Substitutions in a nanobody against a DUF2187 protein

The target is a DUF2187 domain-containing protein from Lactobacillales: MEIVDYLAKRVKIVSIENKIWIGRVSDYTTSADNDDEGEYICITPESGKLQGQPVVFYPNEIKKIELI

The starting binder is a nanobody of 124 residues: QVQLQESGGGLVQAGGSLKLSCTASGLTISKYALGWFRQIARKKREFVASIFLNGRFTNYLDSVKGRFIISRDDAKNTLYLQMNSLKPEDTAVYYCAARRRSRALYDAEDYDYWGQGTQVTVSS

Predicted complex (target, then binder):
């Protein structure tokens, strides 16, 4: 599943650090727009220490992502 | 040999400002997610701020947001923390840290390299 498919949707992410992130995917950036350093999405977490602040996820940093 | 060295700590009155520096050697900071943590006695290191993706993204602990500014100078291989409107509860040892991955995190155990720390003491 491509990470761009989650843009604007509310998700639950389990990261490679085994941490749970819940929030809306607020941005998607292509590898080209990231100086060819890979595509990513941003989550705006709904709670926790980074609530309301964008958190970047590359595909290889996501163990599991699901719509909620 | 990777080394992170903090400087700029000290004693300051409440309401005052300090600017911390962290100079890296043995690594190029532009390739790392960078962060500041602080340790208040008998507590684990607390996330303060992080910066990644060449400065495009910064994150802050809620209690310092709007008062602290993280920044970096890649030419000087140096990370900064501008601390304004300081409060006695900001008193801590401040550590800089680096993580090889680009995504910044808020848990100290996810960072690979650490400085020795610099003391910041805020008196009332």
């Amino acid at each position: 599943m491509e990470i761009v498919d989650y843009l604007a949707k509310r998700v639950k992410i389990v990261s490679i650090e085994n941490k749970i992130w819940i929030g809306r995917v607020s941005d998607y950036t292509t590898s080209a727009d990231n100086d060819d350093e890979g595509e990513y999405i941003c989550i705006t977490p709904e709670s926790g220490k980074l609530q309301g602040q964008p958190v970047v996820f590359y595909p290889n940093e996501i163990k599991k992502i699901e719509l909620i | 040999q990777v080394q992170l060295q903090e400087s700029g700590g000290g004693l300051v009155q409440a309401g005052g400002s300090l600017k911390l520096s962290c100079t890296a050697s043995g690594l190029t900071i532009s390739k790392y997610a960078l962060g500041w943590f602080r340790q208040i006695a008998r507590k684990k290191r607390e996330f303060v701020a992080s910066i990644f993706l060449n400065g495009r993204f910064t994150n802050y602990l809620d209690s310092v947001k709007g008062r602290f500014i993280i920044s970096r100078d890649d030419a000087k291989n140096t990370l900064y923390l501008q601390m304004n409107s300081l409060k006695p509860e900001d008193t801590a040892v401040y550590y800089c840290a680096a993580r090889r991955r680009s995504r910044a995190l808020y848990d100290a155990e996810d960072y690979d390299y650490w400085g020795q720390g610099t003391q910041v003491t805020v008196s009332s």

Residues are numbered sequentially along each chain, not by an antibody scheme. The target's site has a largely nonpolar patch around Tyr40, Pro54, Val56 and Tyr58. It also offers acidic groups at Glu17, Asp35, Glu37 and Glu61, and basic ones at Lys19 and Lys49. The binder meets this surface mainly through its CDR2 and CDR3 loops. All structures and outcomes here are computed predictions that no experiment has checked.

Trial 1 puts methionine in place of the binder's Asn59 and alanine in place of its Arg103. Asn59, in CDR2, hydrogen-bonds to target Gln53 and the Pro54 backbone, while Arg103, in CDR3, forms salt bridges with target Glu17 and Glu61. The binder is now predicted to bind less readily. It has no reliable pose, and the loss cannot be assigned to either substitution alone.

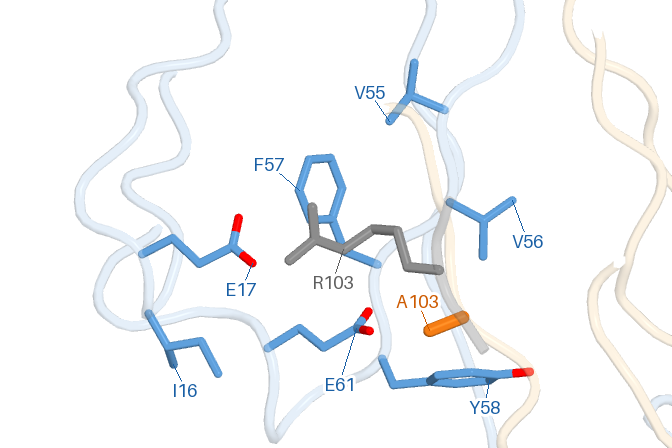
Alanine (orange) in place of Arg103 (gray), with target Glu17, Val56 and Glu61 (blue). Each close-up shows one of several predicted models, with close polar atoms joined by dashes; the text goes by what most predictions agree on, which may be fewer bonds.

Trial 2 puts proline in place of Asp110, a CDR3 residue that pairs with target Lys19. In the model, the variant looks like a worse binder than the starting design, still the best so far. Its placement is uncertain, but proline removes the charge and restricts the backbone, and either change could matter.

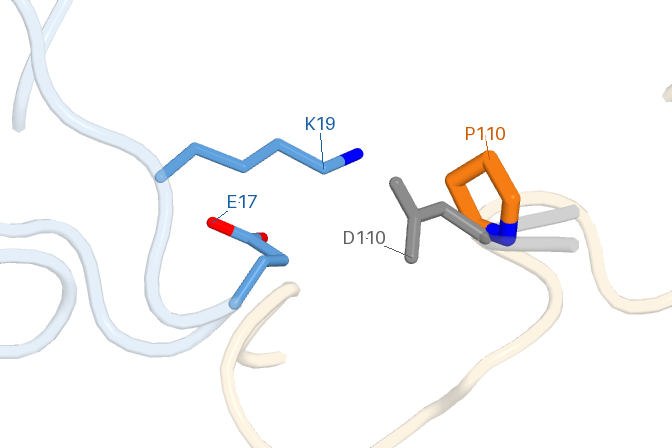
Proline in place of Asp110, laid onto the earlier design's pose, with target Glu17 and Lys19.

Trial 3 puts proline in place of Tyr106, which extends from CDR3 to rest against target Trp21, Lys49 and Leu50. The calculations indicate that this favors complex formation, and it is carried forward. The proline still meets Lys49 and Leu50 and adds a backbone hydrogen bond to Lys49, while binder Glu109 gains a salt bridge with target Lys19. A compact nonpolar residue may fit here better than a large aromatic one.

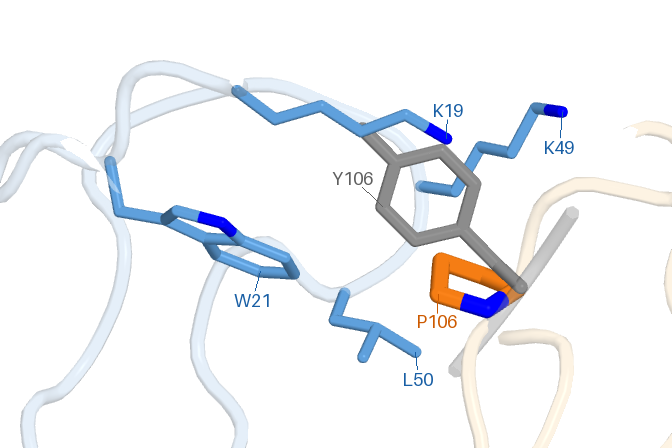
Proline in place of Tyr106, with target Trp21, Lys49 and Leu50.

Trial 4 puts threonine in place of binder Arg103, the partner of target Glu17 and Glu61. Predicted binding is about unchanged relative to the best design so far, so arginine stays. Threonine hydrogen-bonds to target Glu61 and the Val56 backbone, which may make up for the lost salt bridges.

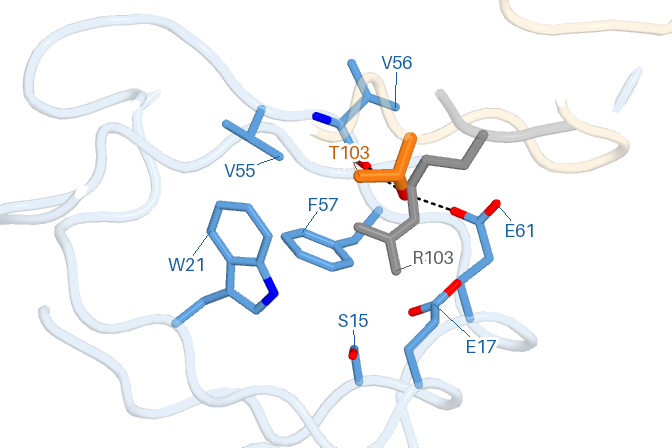
Threonine in place of Arg103, with target Glu17, Val56, Phe57 and Glu61.

Trial 5 alters the binder with glutamine in place of Pro106, which lies against target Lys49 and Leu50. Its predicted grip is greatly loosened. No dependable pose emerges, though a flexible polar side chain is plausibly a poor match for leucine and the hydrocarbon stem of lysine.

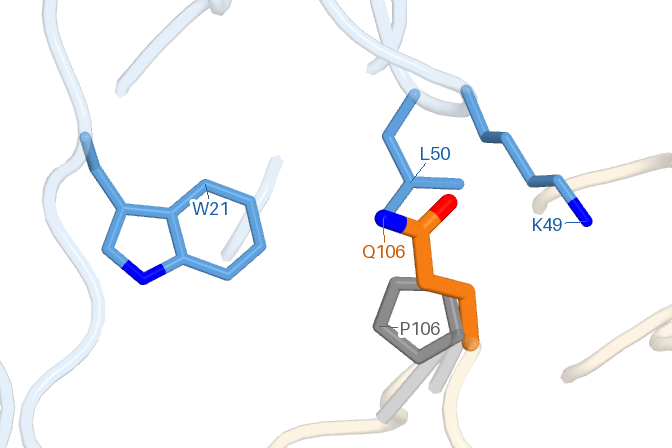
Glutamine in place of Pro106, with target Trp21, Lys49 and Leu50.

Trial 6 combines tyrosine in place of binder Phe57 with histidine in place of Pro106. The phenylalanine, in CDR2, sits on target Tyr40 and Val56, and the proline on target Lys49 and Leu50. If edited this way, the binder is expected to bind less strongly. Both substitutions bring polar groups to nonpolar contacts, but the structure is too uncertain to show what each does.

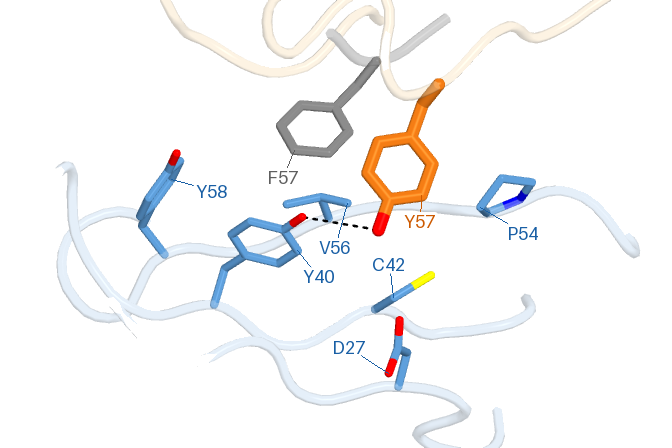
Tyrosine in place of binder Phe57, with target Tyr40, Pro54 and Val56.

Trial 7 tests methionine in place of binder Asn59 alone. The asparagine touches target Leu50 and hydrogen-bonds to Gln53 and the Pro54 backbone. The binder is now modelled as binding less readily, with no trustworthy pose. Losing the small polar amide may be the cause, and this substitution could account for the result of trial 1 without the alanine.

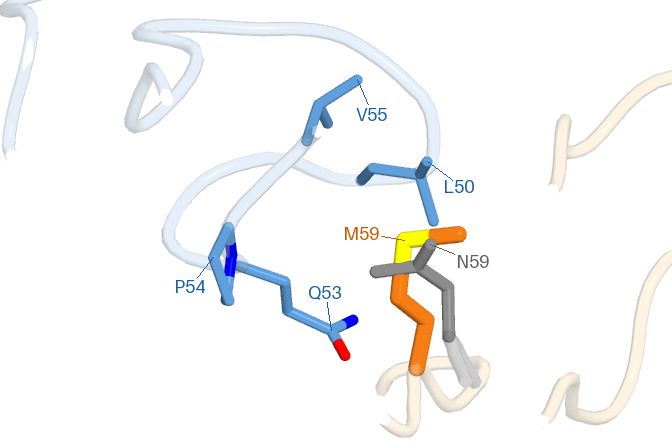
Methionine in place of Asn59, with target Leu50, Gln53 and Pro54.

Trial 8 puts arginine in place of Asn54 in CDR2 and valine in place of Pro106 in CDR3. The asparagine only grazes target Glu37 and Tyr58, while the proline contacts target Lys49 and Leu50. In the model, this variant looks like a far better binder than the best design so far, and both substitutions are kept. Arg54 forms salt bridges with target Asp35 and Glu37 and a hydrogen bond to Asn34. Val106 keeps the proline's packing without its hydrogen bond, and binder Leu53 settles onto target Tyr40 and Val56. Matching a positive charge to an acidic loop is a likely benefit, although this trial cannot divide the credit.

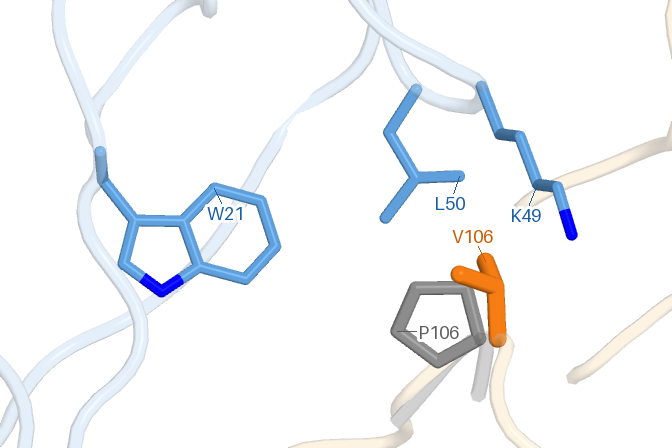
Valine in place of Pro106, with target Trp21, Lys49 and Leu50.

Trial 9 puts lysine in place of Leu105, a CDR3 residue nestled against target Glu17, Lys19 and Trp21. The calculations indicate that this strongly disfavors complex formation. Lysine gains a salt bridge with Glu17 but gives up the leucine's packing, and binder Arg101 and Ser102 lose contacts too. An added charge pair apparently cannot repay the loss of a good nonpolar fit.

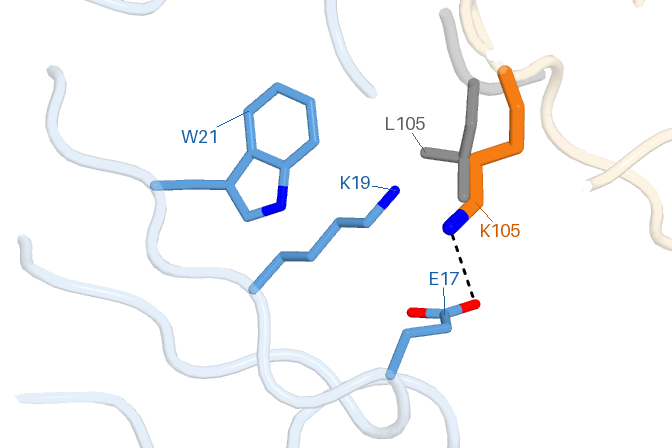
Lysine in place of Leu105, with target Glu17, Lys19 and Trp21.

Trial 10 puts tyrosine in place of both Asn59 and Arg103 in the binder. Asn59 contacts target Leu50, Gln53 and Pro54, while Arg103 pairs with target Glu17 and Glu61 and hydrogen-bonds to the Val56 backbone. The prediction is weakened binding relative to the best design so far. Tyr59 keeps the asparagine's contacts, but neighboring Tyr60 loses its backbone hydrogen bond to target Gln53. Tyr103 leans on target Val56 and Glu61 without the arginine's polar bonds. Either loss could be responsible.

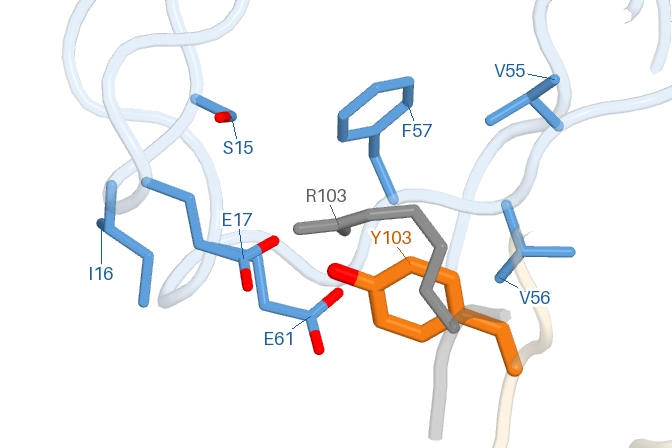
Tyrosine in place of Arg103, with target Glu17, Val56 and Glu61.

Trial 11 alters the binder with tryptophan in place of Phe57 and glutamine in place of Asp107. The phenylalanine covers target Tyr40, Pro54 and Val56, and the CDR3 aspartate pairs with target Lys19. The computed grip is much looser, and the binder cannot be placed with confidence. The larger ring may crowd the patch, the missing charge may be costly, or both.

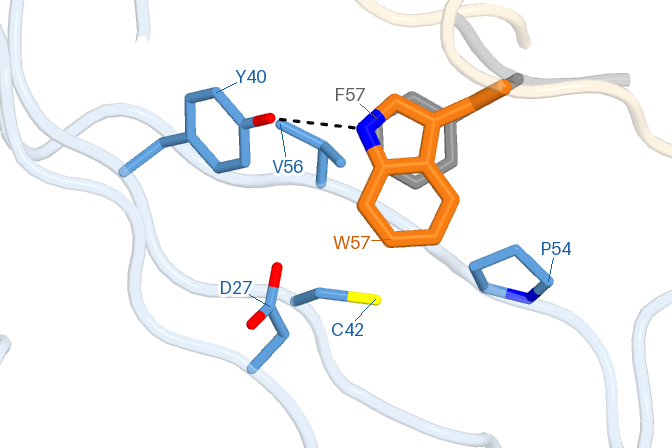
Tryptophan in place of binder Phe57, with target Tyr40, Pro54 and Val56.

Trial 12 puts lysine in place of binder Arg103, which bridges target Glu17 and Glu61 and also contacts target Val55, Val56 and Phe57. With this substitution, the binder is expected to bind far less strongly. Lysine keeps both salt bridges but loses the packing against Val55 and the hydrogen bond to the Val56 backbone. Shape and hydrogen bonding therefore seem to count for more here than charge alone.

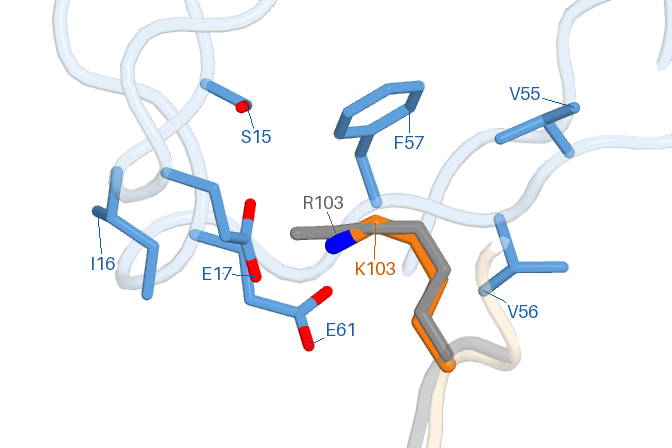
Lysine in place of Arg103, with target Glu17, Val55, Val56 and Glu61.

Trial 13 returns to threonine in place of Arg103, removing those same arginine contacts from a binder that now carries Arg54 and Val106. The binder is predicted to bind more readily, and the threonine is carried forward. It fits against target Val56, Tyr58 and Glu61 and hydrogen-bonds to Glu61, while binder Arg101 takes up a salt bridge with that glutamate. This handover may explain the gain. The same substitution is neutral in trial 4, so its value appears to depend on the rest of the interface.

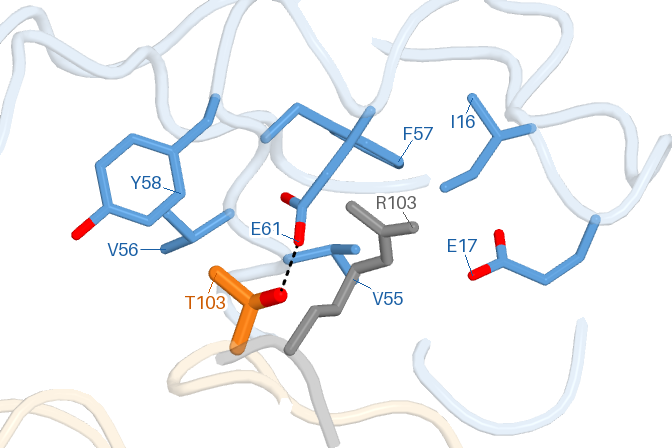
Threonine in place of Arg103, with target Val56, Tyr58 and Glu61.

Trial 14 tests tyrosine in place of binder Phe57 alone, where the ring rests on target Tyr40, Pro54 and Val56. In the model, the variant looks like a far worse binder than the best design so far. Tyrosine keeps those contacts, touches target Cys42 and hydrogen-bonds to target Asp27, so its own contacts do not explain the result. The cost may lie elsewhere, since binder Arg56 loses its bonds to target Asn34 and Asp35, and binder Arg101 its salt bridge with target Glu61.

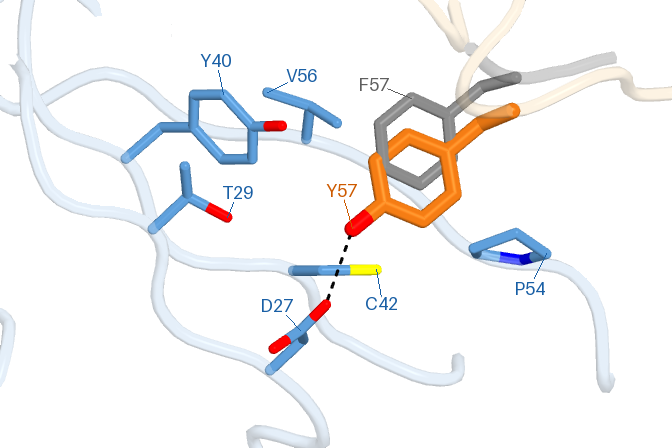
Tyrosine in place of binder Phe57, with target Asp27, Tyr40, Cys42, Pro54 and Val56.

Trial 15 puts lysine in place of Leu53, a CDR2 residue lying on target Tyr40, Val56 and Tyr58. The calculations indicate that this strongly disfavors complex formation. Lysine trades that packing for a salt bridge with target Glu37 and hydrogen bonds to Asn34 and Tyr58, and binder Thr103 loses some packing as well. As in trial 9, new polar bonds seem a poor exchange for a well-seated leucine.

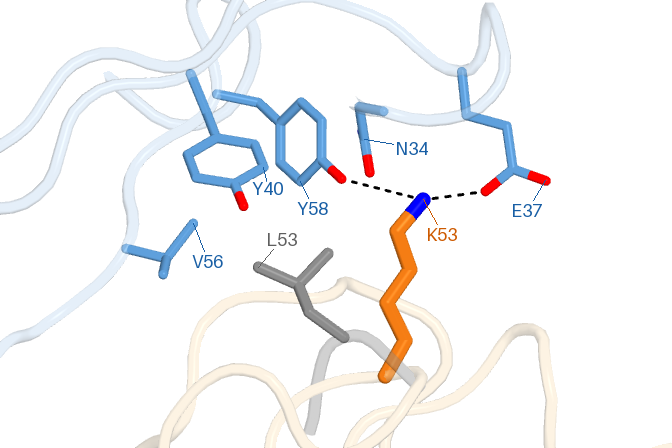
Lysine in place of Leu53, with target Asn34, Glu37, Tyr40, Val56 and Tyr58.

Trial 16 puts glycine in place of binder Arg54, which engages target Asn34, Asp35 and Glu37. Predicted binding is greatly weakened relative to the best design so far. Glycine makes no lasting contact, and binder Leu53 loses its hold on the nonpolar patch. This supports a role for Arg54 in its own right, although glycine's backbone flexibility may add to the loss.

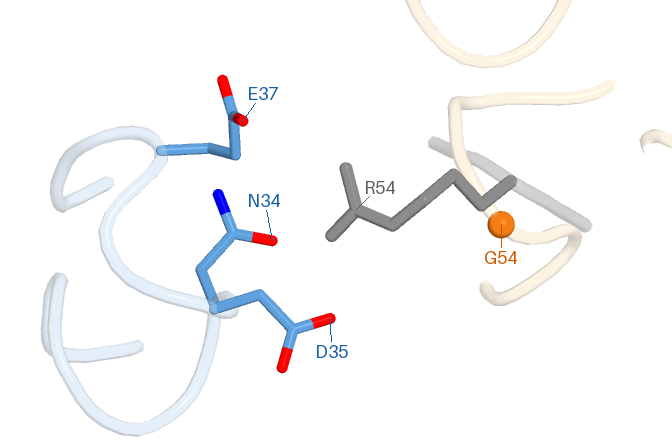
Glycine in place of Arg54, with target Asn34, Asp35 and Glu37.

Trial 17 alters the binder with tyrosine in place of Asn59 and histidine in place of Arg99. Asn59 meets target Leu50 and the Pro54 backbone, and Arg99, in CDR3, pairs with target Glu17. The predicted grip is sharply loosened. Tyr59 preserves the local contacts, but binder Tyr60 again loses its bond to target Gln53. His99 offers Glu17 only a hydrogen bond, and binder Arg56 and Arg101 lose salt bridges. Reduced charge pairing is a plausible cause, though neither substitution is isolated.

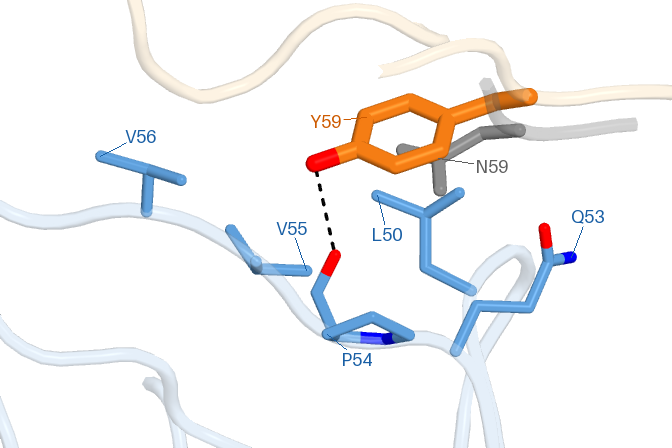
Tyrosine in place of Asn59, with target Leu50, Gln53 and Pro54.

The best design overall comes from trial 13, with arginine in place of Asn54, threonine in place of Arg103 and valine in place of Tyr106. It is predicted to bind far better than the starting design, and its interface is modelled with confidence.

Its sequence is: QVQLQESGGGLVQAGGSLKLSCTASGLTISKYALGWFRQIARKKREFVASIFLRGRFTNYLDSVKGRFIISRDDAKNTLYLQMNSLKPEDTAVYYCAARRRSTALVDAEDYDYWGQGTQVTVSS

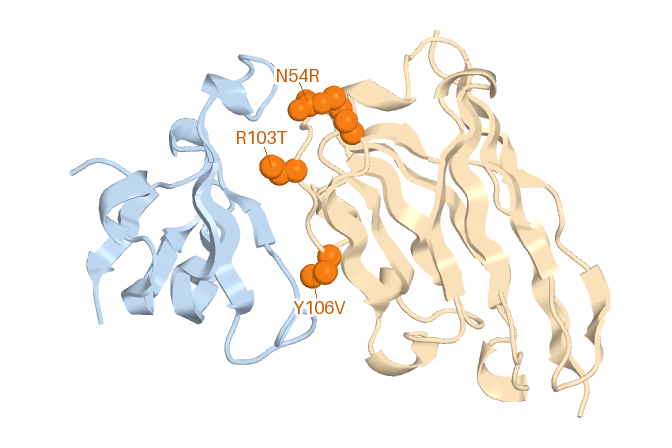
The whole final complex, with the target pale blue, the binder pale orange and the side chains that differ from the start as orange spheres.

Against this target, the predictions favor nonpolar packing supported by matched charges. Binder Leu53 and Phe57 cover the target's patch around Tyr40 and Val56, binder Leu105 meets target Trp21, and a compact valine or proline at binder position 106 suits target Lys49 and Leu50. Binder arginines at 54 and 56 serve the acidic loop around target Asp35, and those at 99 and 101 pair with target Glu17 and Glu61. Binder aspartates at 107 and 110 answer target Lys19. Small hydrogen-bonding side chains are favored at two other binder positions: asparagine at 59 and, alongside Arg54 and Val106, threonine at 103.

The predictions disfavor lysine at binder positions 53, 103 and 105, glycine at 54, tyrosine at 57, methionine at 59, glutamine at 106 and proline at 110. Above all, they favor adding a salt bridge where it leaves existing packing intact, and disfavor giving up a well-fitted nonpolar side chain to make one.